The target is a PIN domain-containing protein from Nostocales, with this sequence: MPSALLDACVLFPMYLRDTLLSTAEAGLYVPYWSQNILDEAMSNLILKGKVSVEQAQNLQQTLKAAFPEAMVTVLAELEAVMTNNPKDRHVLAAAVMAKASIIVTHNLTDFDANALTPWEIKAF

The starting design is a 70-residue minibinder: NEEELEEILSSFEIALKFLKALSEFQDEEVVRKFMKKVLKRYENAMKNAGFSEDDIEELREIIREFMDDN

Predicted starting complex, target first:
């Protein structure tokens, strides 16, 4: 069963989030995220006026309860050796920590092939 | 409205590309059936949100073209 690291930008849109999580519930892949990714997704929802702070906290708790094994902890030293766009190194490092072969993201240009190849990860 | 529609259509395209990537690990027919389930979920959500049938038809065109290319 493949493992995929979900970037904040694919957790932010409601329709896409619902689809990705429903796919995981159907047993087609195993989802992973870090706390930093969840924080970024919730901050974007609040900033765009999609949810209140309380609603964002509830959504985050719901995600954690539904997928208790999805959380990965990112080692700072691993993040420091990533070579993709600096703002997204925490995402690539999280995928490496999860041993995921896939990153799902809107921001493909931030995950250049040279940075991903050493880890055998593909971005979509 | 048109911004919402563009976001929904873009989200659907990303979902289809991801599901296509999963066909390397899963039975291709299982993935194709799930893509159609995702279409139904998007259609129902868009109807409940008040999108027109023309808007929903754009969604159907996306998956039709995607299936033809794959």
């Amino acid at each position: 069963m493949p493992s995929a690291l979900l970037d904040a930008c694919v957790l932010f849109p409601m329709y896409l989030r619902d689809t990705l999580l429903s796919t995981a519930e159907a047993g087609l892949y195993v989802p992973y995220w870090s706390q930093n990714i969840l924080d970024e997704a919730m901050s974007n929802l609040i900033l765009k006026g999609k949810v209140s702070v309380e609603q964002a906290q509830n959504l985050q708790q719901t995600l954690k309860a539904a997928f208790p094994e999805a959380m990965v902890t990112v080692l700072a030293e691993l993040e420091a050796v990533m070579t993709n766009n600096p703002k997204d190194r925490h995402v690539l490092a999280a995928a490496v920590m999860a041993k995921a072969s896939i990153i799902v993201t809107h921001n493909l240009t931030d995950f250049d092939a040279n940075a991903l190849t050493p880890w055998e990860i593909k971005a979509f | 409205n048109e911004e919402e529609l563009e976001e929904i259509l873009s989200s659907f395209e990303i979902a289809l590309k991801f599901l296509k990537a999963l066909s390397e690990f899963q039975d291709e027919e299982v993935v194709r059936k799930f893509m159609k389930k995702v279409l139904k979920r998007y259609e129902n959500a868009m109807k409940n949100a008040g999108f027109s049938e023309d808007d929903i038809e754009e969604l159907r065109e996306i998956i039709r073209e995607f299936m033809d290319d794959n």

The site is a largely hydrophobic stretch of the target, running from Y15, L16, T19 and T23 on a helical surface, past L28 and Y29 in a loop, to the strand residues I102, V104 and F124. The binder's first helix lies across it, setting F18 among target A4, L20, Y29, I102 and V104. Its second helix puts F34 against target T23 and L28, pairs R41 with target D18, and rests Y42 on target Y15.

Every structure and outcome here is computed, reflecting how a model rates the interface rather than anything measured at the bench. Each mutant is made from the best design so far and compared with it, and all substitutions are in the binder.

F18L+F34Y+R41K brings a large predicted loss. The smaller leucine at 18 still reaches target Y29 and V104 but lets go of A4, L20 and I102. Binder K41 keeps the salt bridge to target D18 without arginine's hydrogen bond to S22, while binder Y34 adds hydrogen bonds to target S22 and T23. An underfilled hydrophobic patch is a plausible cause, though the three effects cannot be separated.

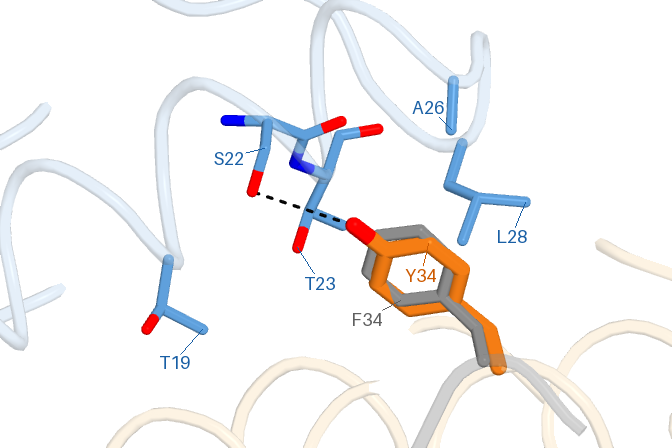
F34Y beside target S22, T23, A26 and L28, with the old side chain in gray, the new one in orange and target residues in blue. Here and below, any dashes link polar atoms that lie close in one sampled model; a bond that most other predictions lack is treated as absent in the text.

A21W+F34Y+M46G underperforms in silico. Alanine at 21 touches only target F124, whereas tryptophan also spreads over P2, S3, A4, Y29 and I102. Further back along the helix, however, binder I8 and A15 lose target Y15 and T19. The bulky ring may shift the first helix, and a flexible glycine at 46 may destabilize the second.

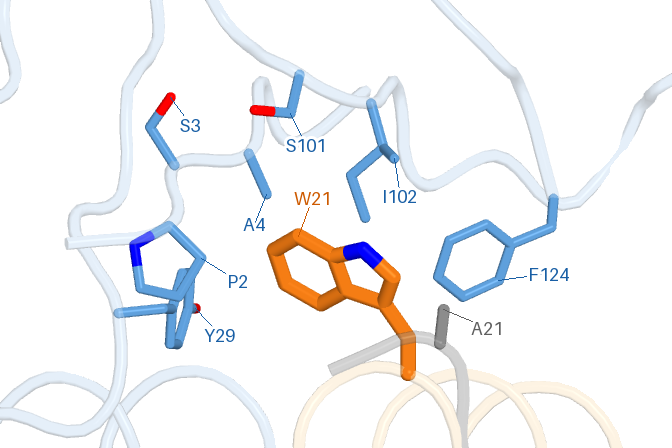
A21W among target P2, A4, Y29, I102 and F124.

With E7P+F18Y+R41H, the modelled interaction gets much weaker. Tyrosine at 18 hydrogen-bonds to the target backbone at T105 and F124 but leaves A4, Y29 and I102. The shorter histidine at 41 loses both the salt bridge to target D18 and the hydrogen bond to S22. Proline at 7 makes no lasting contact and, lacking a backbone NH, may disturb the first helix.

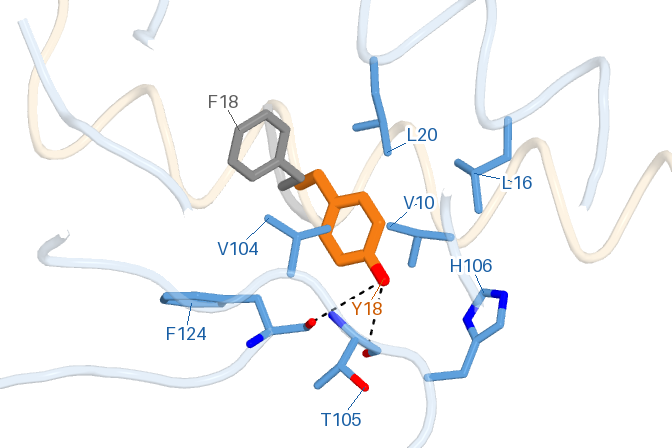
F18Y with target V10, L16, L20, V104, T105 and F124.

The calculation strongly disfavors E7L+Y42M+M46W. Leucine at 7 picks up target P13, but methionine at 42 gives up the tyrosine's contact with target Y15, and tryptophan at 46 finds no stable partner. Losing the aromatic ring beside target Y15 may cost more than the new contact returns.

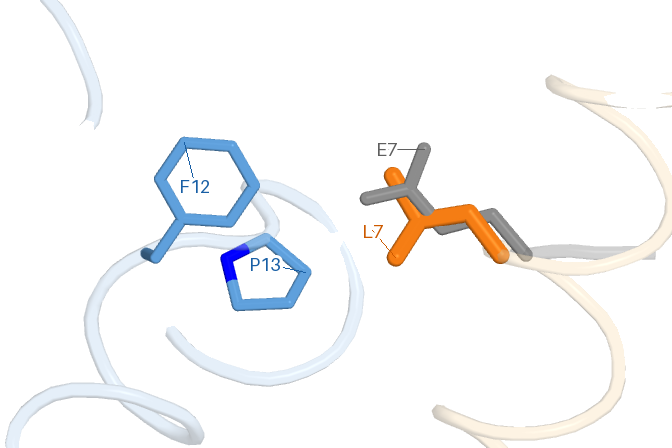
E7L next to target F12 and P13.

F25W+Q26Y+Y42W gives a predicted gain and becomes the best design so far. Tryptophan at 42 keeps target Y15, adds L16 and hydrogen-bonds to T19. An indole offers both a broad nonpolar face and an NH donor, which seems to suit this mixed surface. At the end of the first helix, binder W25 extends from target P2 to I102, while binder Y26 preserves glutamine's hydrogen bond to the target L28 backbone. All three substitutions carry forward, and none can be credited alone.

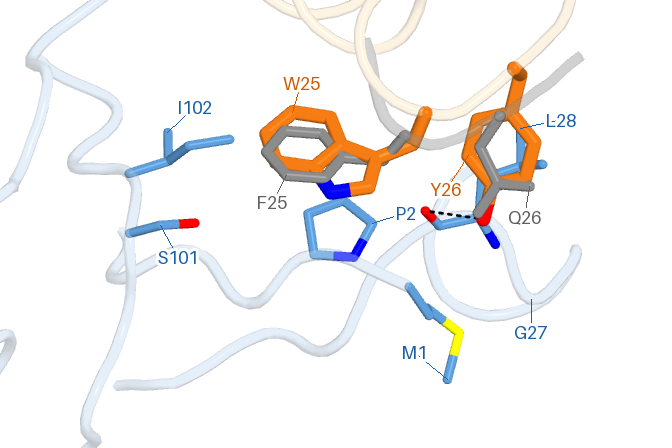
Q26Y and F25W near target P2, G27, L28 and I102.

W25M+W42T+M46I is far less likely to bind, by the model. Methionine at 25 reaches the same target residues as tryptophan. Threonine at 42 hydrogen-bonds to target Y15 but gives up the ring's packing against Y15 and L16 and its bond to T19. Binder residues 8 and 46 also come away from target Y15, suggesting that polar contacts do not make up for lost nonpolar cover there.

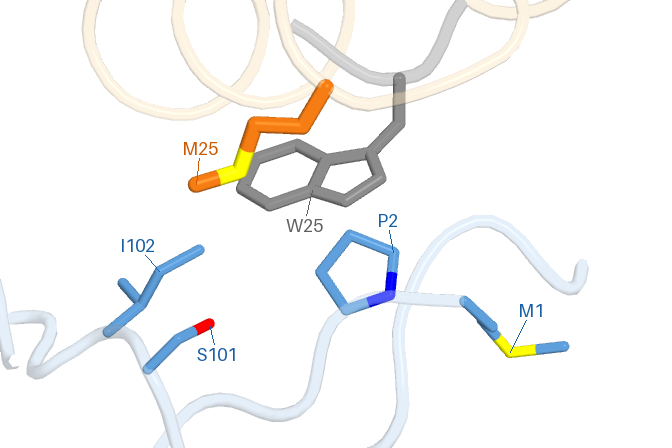
W25M beside target M1, P2, S101 and I102.

S11A+F18M+L19M underperforms by a wide margin in silico. Binder positions 11 and 19 keep their partners, target L16 and T23. Methionine at 18 trades target V104 for F124, and binder M46 slips off target Y15. The contacts change little for so large a drop, though a flexible chain may fill the space at 18 less well than a flat ring.

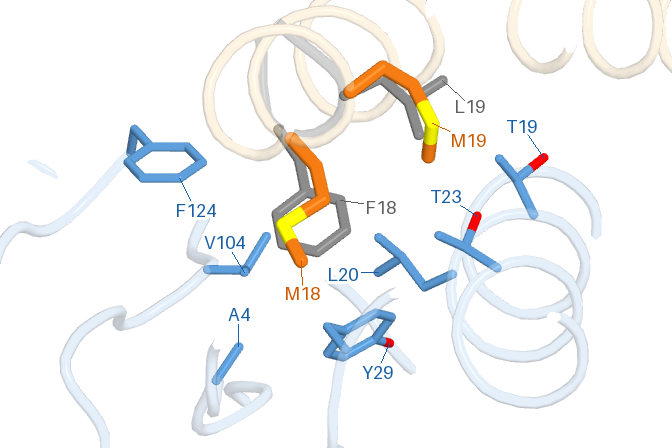
F18M and L19M among target L20, T23, Y29, V104 and F124.

For L22M+W25V+V38F, the predicted loss is large. Residue 22 moves from target L28 to P2, and the small valine at 25 no longer reaches target I102. Phenylalanine at 38 adds target S22, but binder L19 and F34 both lose target T23, so the extra bulk may be pushing its neighbors off the middle of the site.

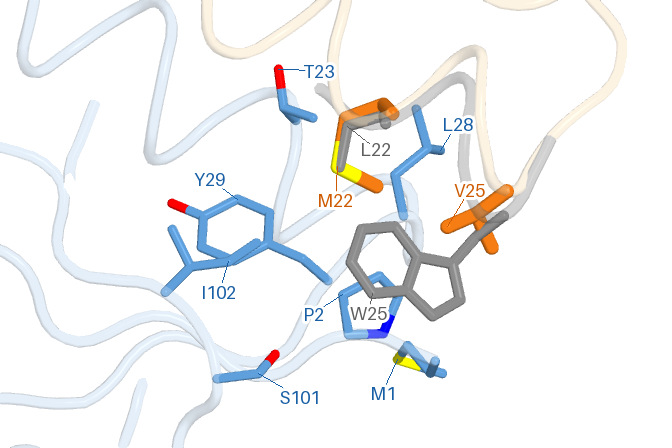
L22M and W25V with target P2, T23, L28 and I102.

K17L+L22Y+E24S is heavily disfavored by the calculation. The model cannot place this mutant on the target with confidence, so there are no new contacts to interpret. Before the change, binder L22 sits against target L28 and binder E24 forms a salt bridge with target K122. Tyrosine may be too large for the first role, and serine has no charge for the second.

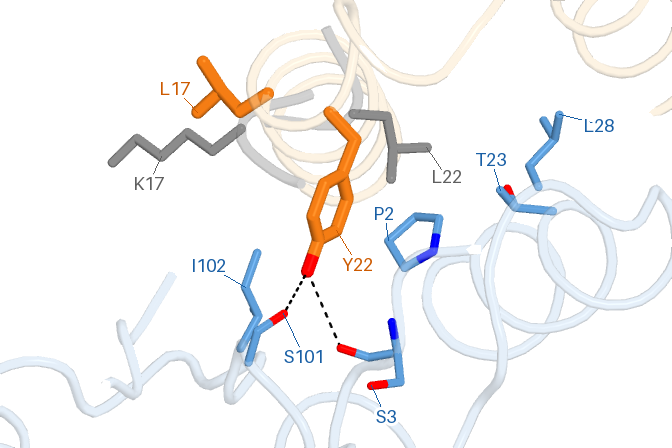
L22Y and K17L, shown with target P2, T23, L28 and I102.

S11D+W25Y+M46F makes the modelled interaction much weaker. Aspartate at 11 gains target P13 and a hydrogen bond to H106. Against that, residue 25 loses target I102, residue 46 loses target Y15, and binder L19, L22 and A45 give up links to target T23, L28 and Y15, respectively. The losses are too scattered to pin on one substitution.

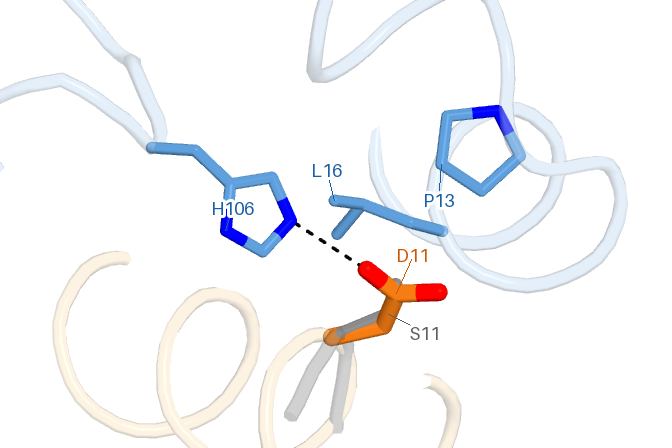
S11D beside target P13, L16 and H106.

S10L+V38S+W42L produces a steep predicted loss. Leucine at 42 holds target Y15 but not L16, and its side chain cannot hydrogen-bond to T19. Serine at 38 swaps packing against target T19 for hydrogen bonds to Y15, and the salt bridge from binder R41 to target D18 disappears. Two smaller side chains seem to reseat the second helix, and a closer contact between binder L10 and target H106 does not compensate.

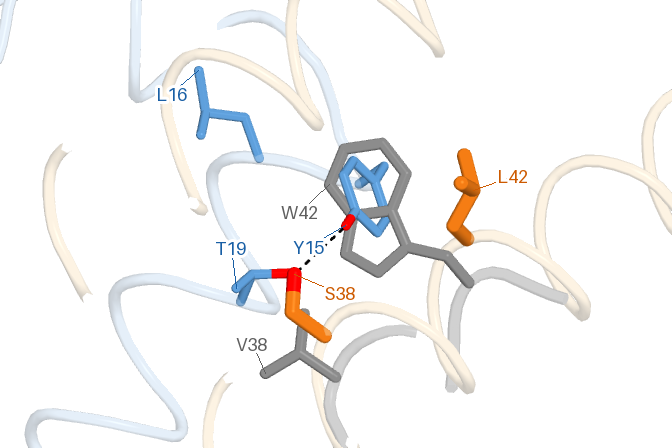
W42L and V38S near target Y15, L16 and T19.

By the model, F18Y+A21S+Y26N is less likely to bind. Tyrosine at 18 keeps its old partners and adds target I102 and F124, and residues 21 and 26 keep theirs, while binder L22 shifts from target L28 to Y29. The contacts offer no clear explanation. One possibility is the cost of placing hydroxyl groups against a nonpolar surface.

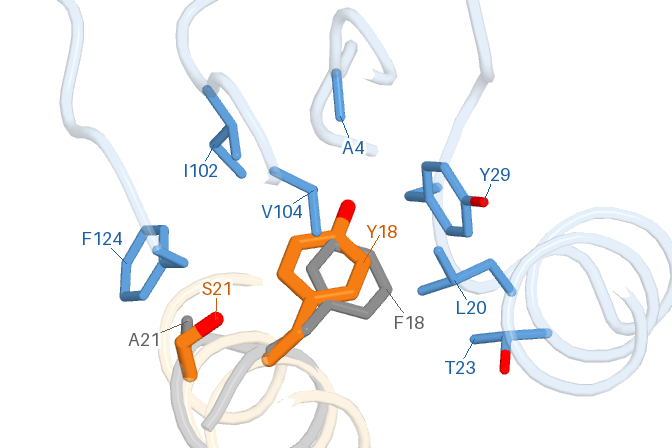
F18Y and A21S among target L20, Y29, I102, V104 and F124.

F34L+R41V+A49F is disfavored by the calculation. Leucine at 34 only grazes target T23 and L28, which phenylalanine covers along with A26, and the short, uncharged valine at 41 cannot pair with target D18. Phenylalanine at 49 does reach target Y15, but that apparently fails to repay two lost footholds on the same helix.

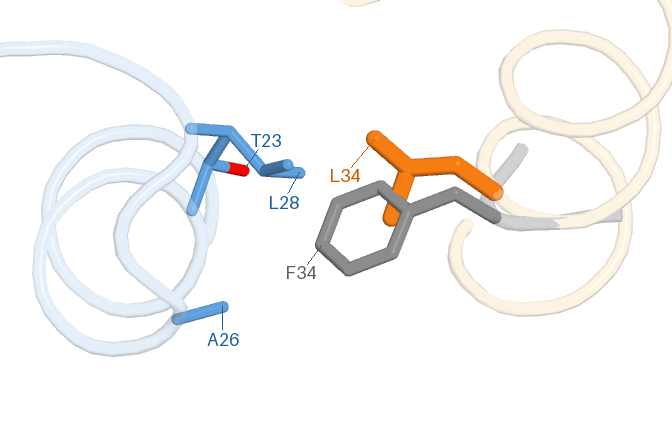
F34L beside target T23, A26 and L28.

S10T+W25Y+D68N leaves predicted binding about the same and is not kept. Threonine at 10 settles against target H106. Tyrosine at 25 loses target I102, but binder F18 picks up that residue along with target A4, which may even things out. Position 68, on the third helix, has no lasting contact in either form.

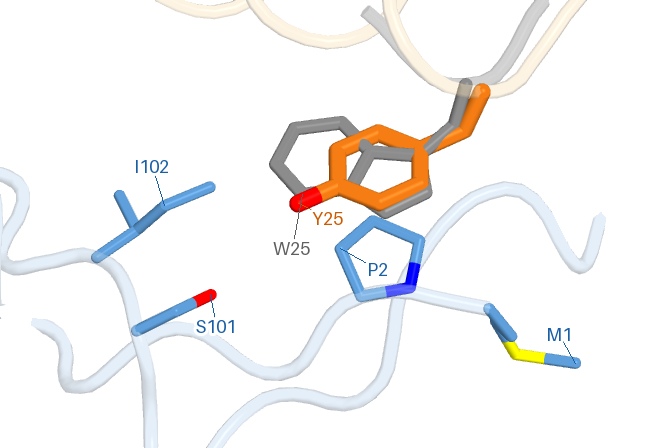
W25Y near target M1, P2, S101 and I102.

With S11D+I14V+A45L, the modelled interaction gets stronger, and this mutant takes over as the best design so far. Aspartate at 11 keeps target L16, adds P13 and hydrogen-bonds to H106, a natural partner for a carboxylate. Valine at 14 retains target L16 and H106, leucine at 45 offers more nonpolar surface to target Y15, and binder F18 regains target I102. S11D makes the same contacts in the disfavored S11D+W25Y+M46F, so its hydrogen bond does not guarantee a gain.

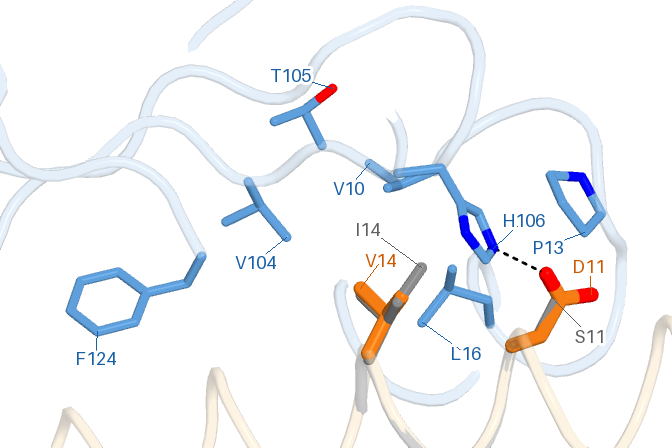
I14V and S11D with target P13, L16, V104 and H106.

I8L+W25Y+Y26Q comes out roughly level in silico, so nothing carries forward. Leucine at 8 meets target Y15 as isoleucine does, and glutamine at 26 makes the same hydrogen bond to the target L28 backbone as tyrosine. Residue 25 again loses target I102 while holding P2. These positions appear to have some latitude.

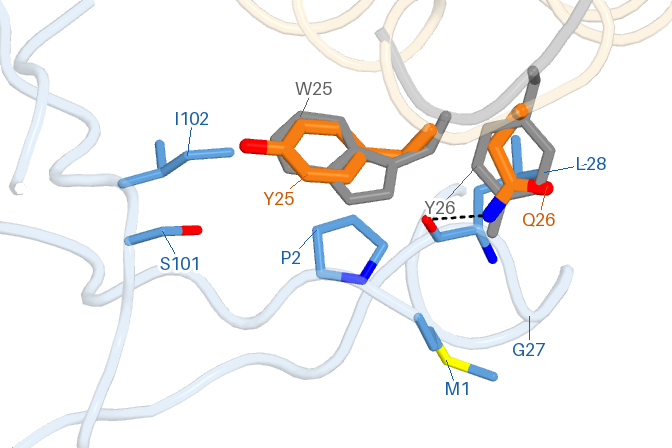
Y26Q and W25Y beside target P2, G27, L28 and I102.

Y26N+R41K+M46F registers a predicted loss. Asparagine at 26 and lysine at 41 preserve the links to target L28 and D18. Target Y15, however, loses contact with binder residues 8 and 46, as well as its hydrogen bond to the backbone of binder L45. One salt bridge forms, from binder E7 to target K48, as another breaks, from binder E24 to target K122. The looser grip on target Y15 may be what matters.

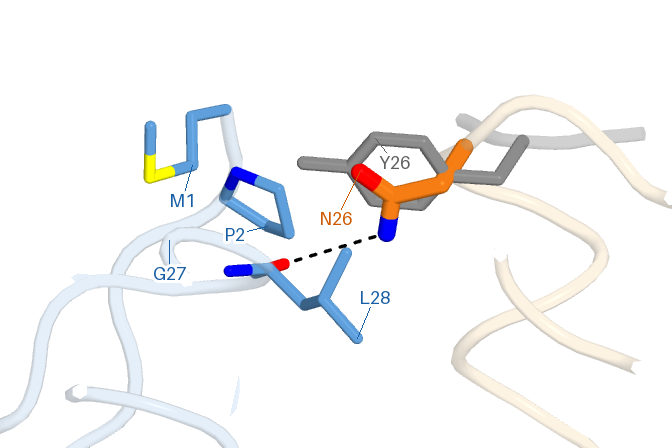
Y26N next to target M1, P2, G27 and L28.

The calculation sees little difference with E24D+F34W+M46F, and the best design so far stays. Tryptophan at 34 keeps phenylalanine's partners and adds target S22 and a hydrogen bond to T23, while phenylalanine at 46 stays on target Y15 this time. The shorter aspartate at 24 loses the salt bridge to target K122, and binder L45 loses its backbone hydrogen bond, so the changes may cancel.

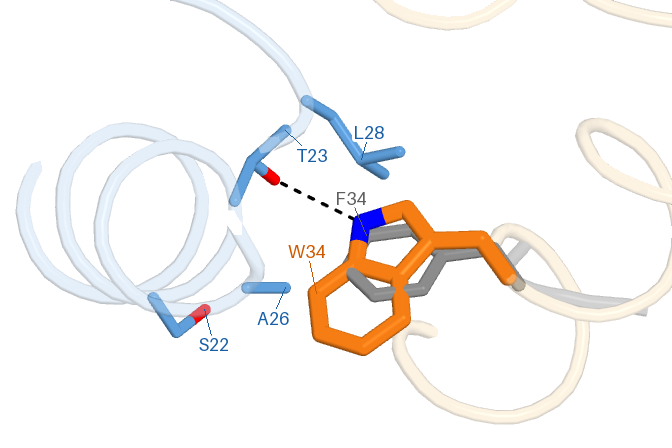
F34W among target S22, T23, A26 and L28.

E4Q+L22Y+E24A underperforms badly in silico. Tyrosine at 22 leaves target L28 for P2 and Y29, alanine at 24 removes the salt bridge to target K122, and binder F18 shifts from target I102 toward T23. Position 4 only brushes target K50 either way. Since the previous mutant loses the same salt bridge with little net effect, L22Y is the likelier cause, though it is not tested alone.

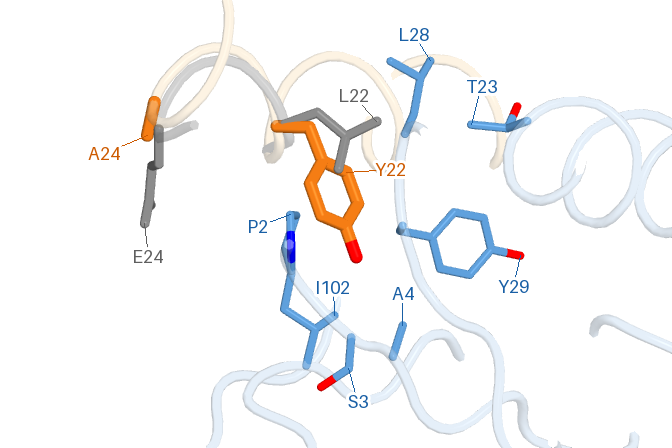
L22Y and E24A with target P2, T23, L28, Y29 and I102.

The best design overall is the start plus S11D+I14V+F25W+Q26Y+Y42W+A45L. It outperforms the start in silico, and its interface is predicted with confidence. Its sequence is: NEEELEEILSDFEVALKFLKALSEWYDEEVVRKFMKKVLKRWENLMKNAGFSEDDIEELREIIREFMDDN

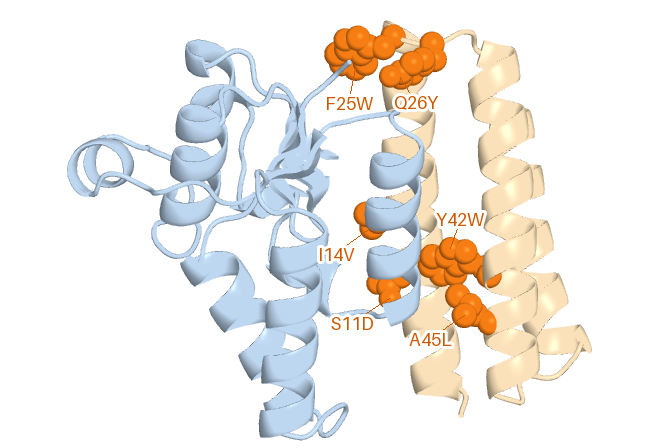
The final complex, with the target in pale blue, the binder in pale orange and the side chains that differ from the start as orange spheres.

So what does this target want? Because substitutions always come in groups, the lessons are inferences from recurring patterns. The predictions favor two helices with a closely fitted hydrophobic face. On the first, that means phenylalanine at 18, against target L20, Y29, I102 and V104, and leucine at 22, against target L28. On the second, it means a large aromatic at 42, where tryptophan spans target Y15 and L16 and hydrogen-bonds to T19. Nonpolar side chains at binder positions 8, 45 and 46 complete the cover of target Y15, with valine at 38 resting on target T19.

Around that core, the favored design pairs binder R41 with target D18, binder D11 with target H106, and binder E24 with target K122, although the last pair looks more dispensable. The model leaves room for choice elsewhere, accepting tryptophan or tyrosine at 25, tyrosine or glutamine at 26, and phenylalanine or tryptophan at 34 in at least some combinations.

The predictions argue against leucine, methionine or tyrosine at 18, methionine or tyrosine at 22, a nonaromatic residue at 42, and the tested replacements for binder V38 and R41, all of which appear only in disfavored mutants. They favor additions that leave the hydrophobic core seated, since new contacts repeatedly fail to rescue a mutant that disturbs it.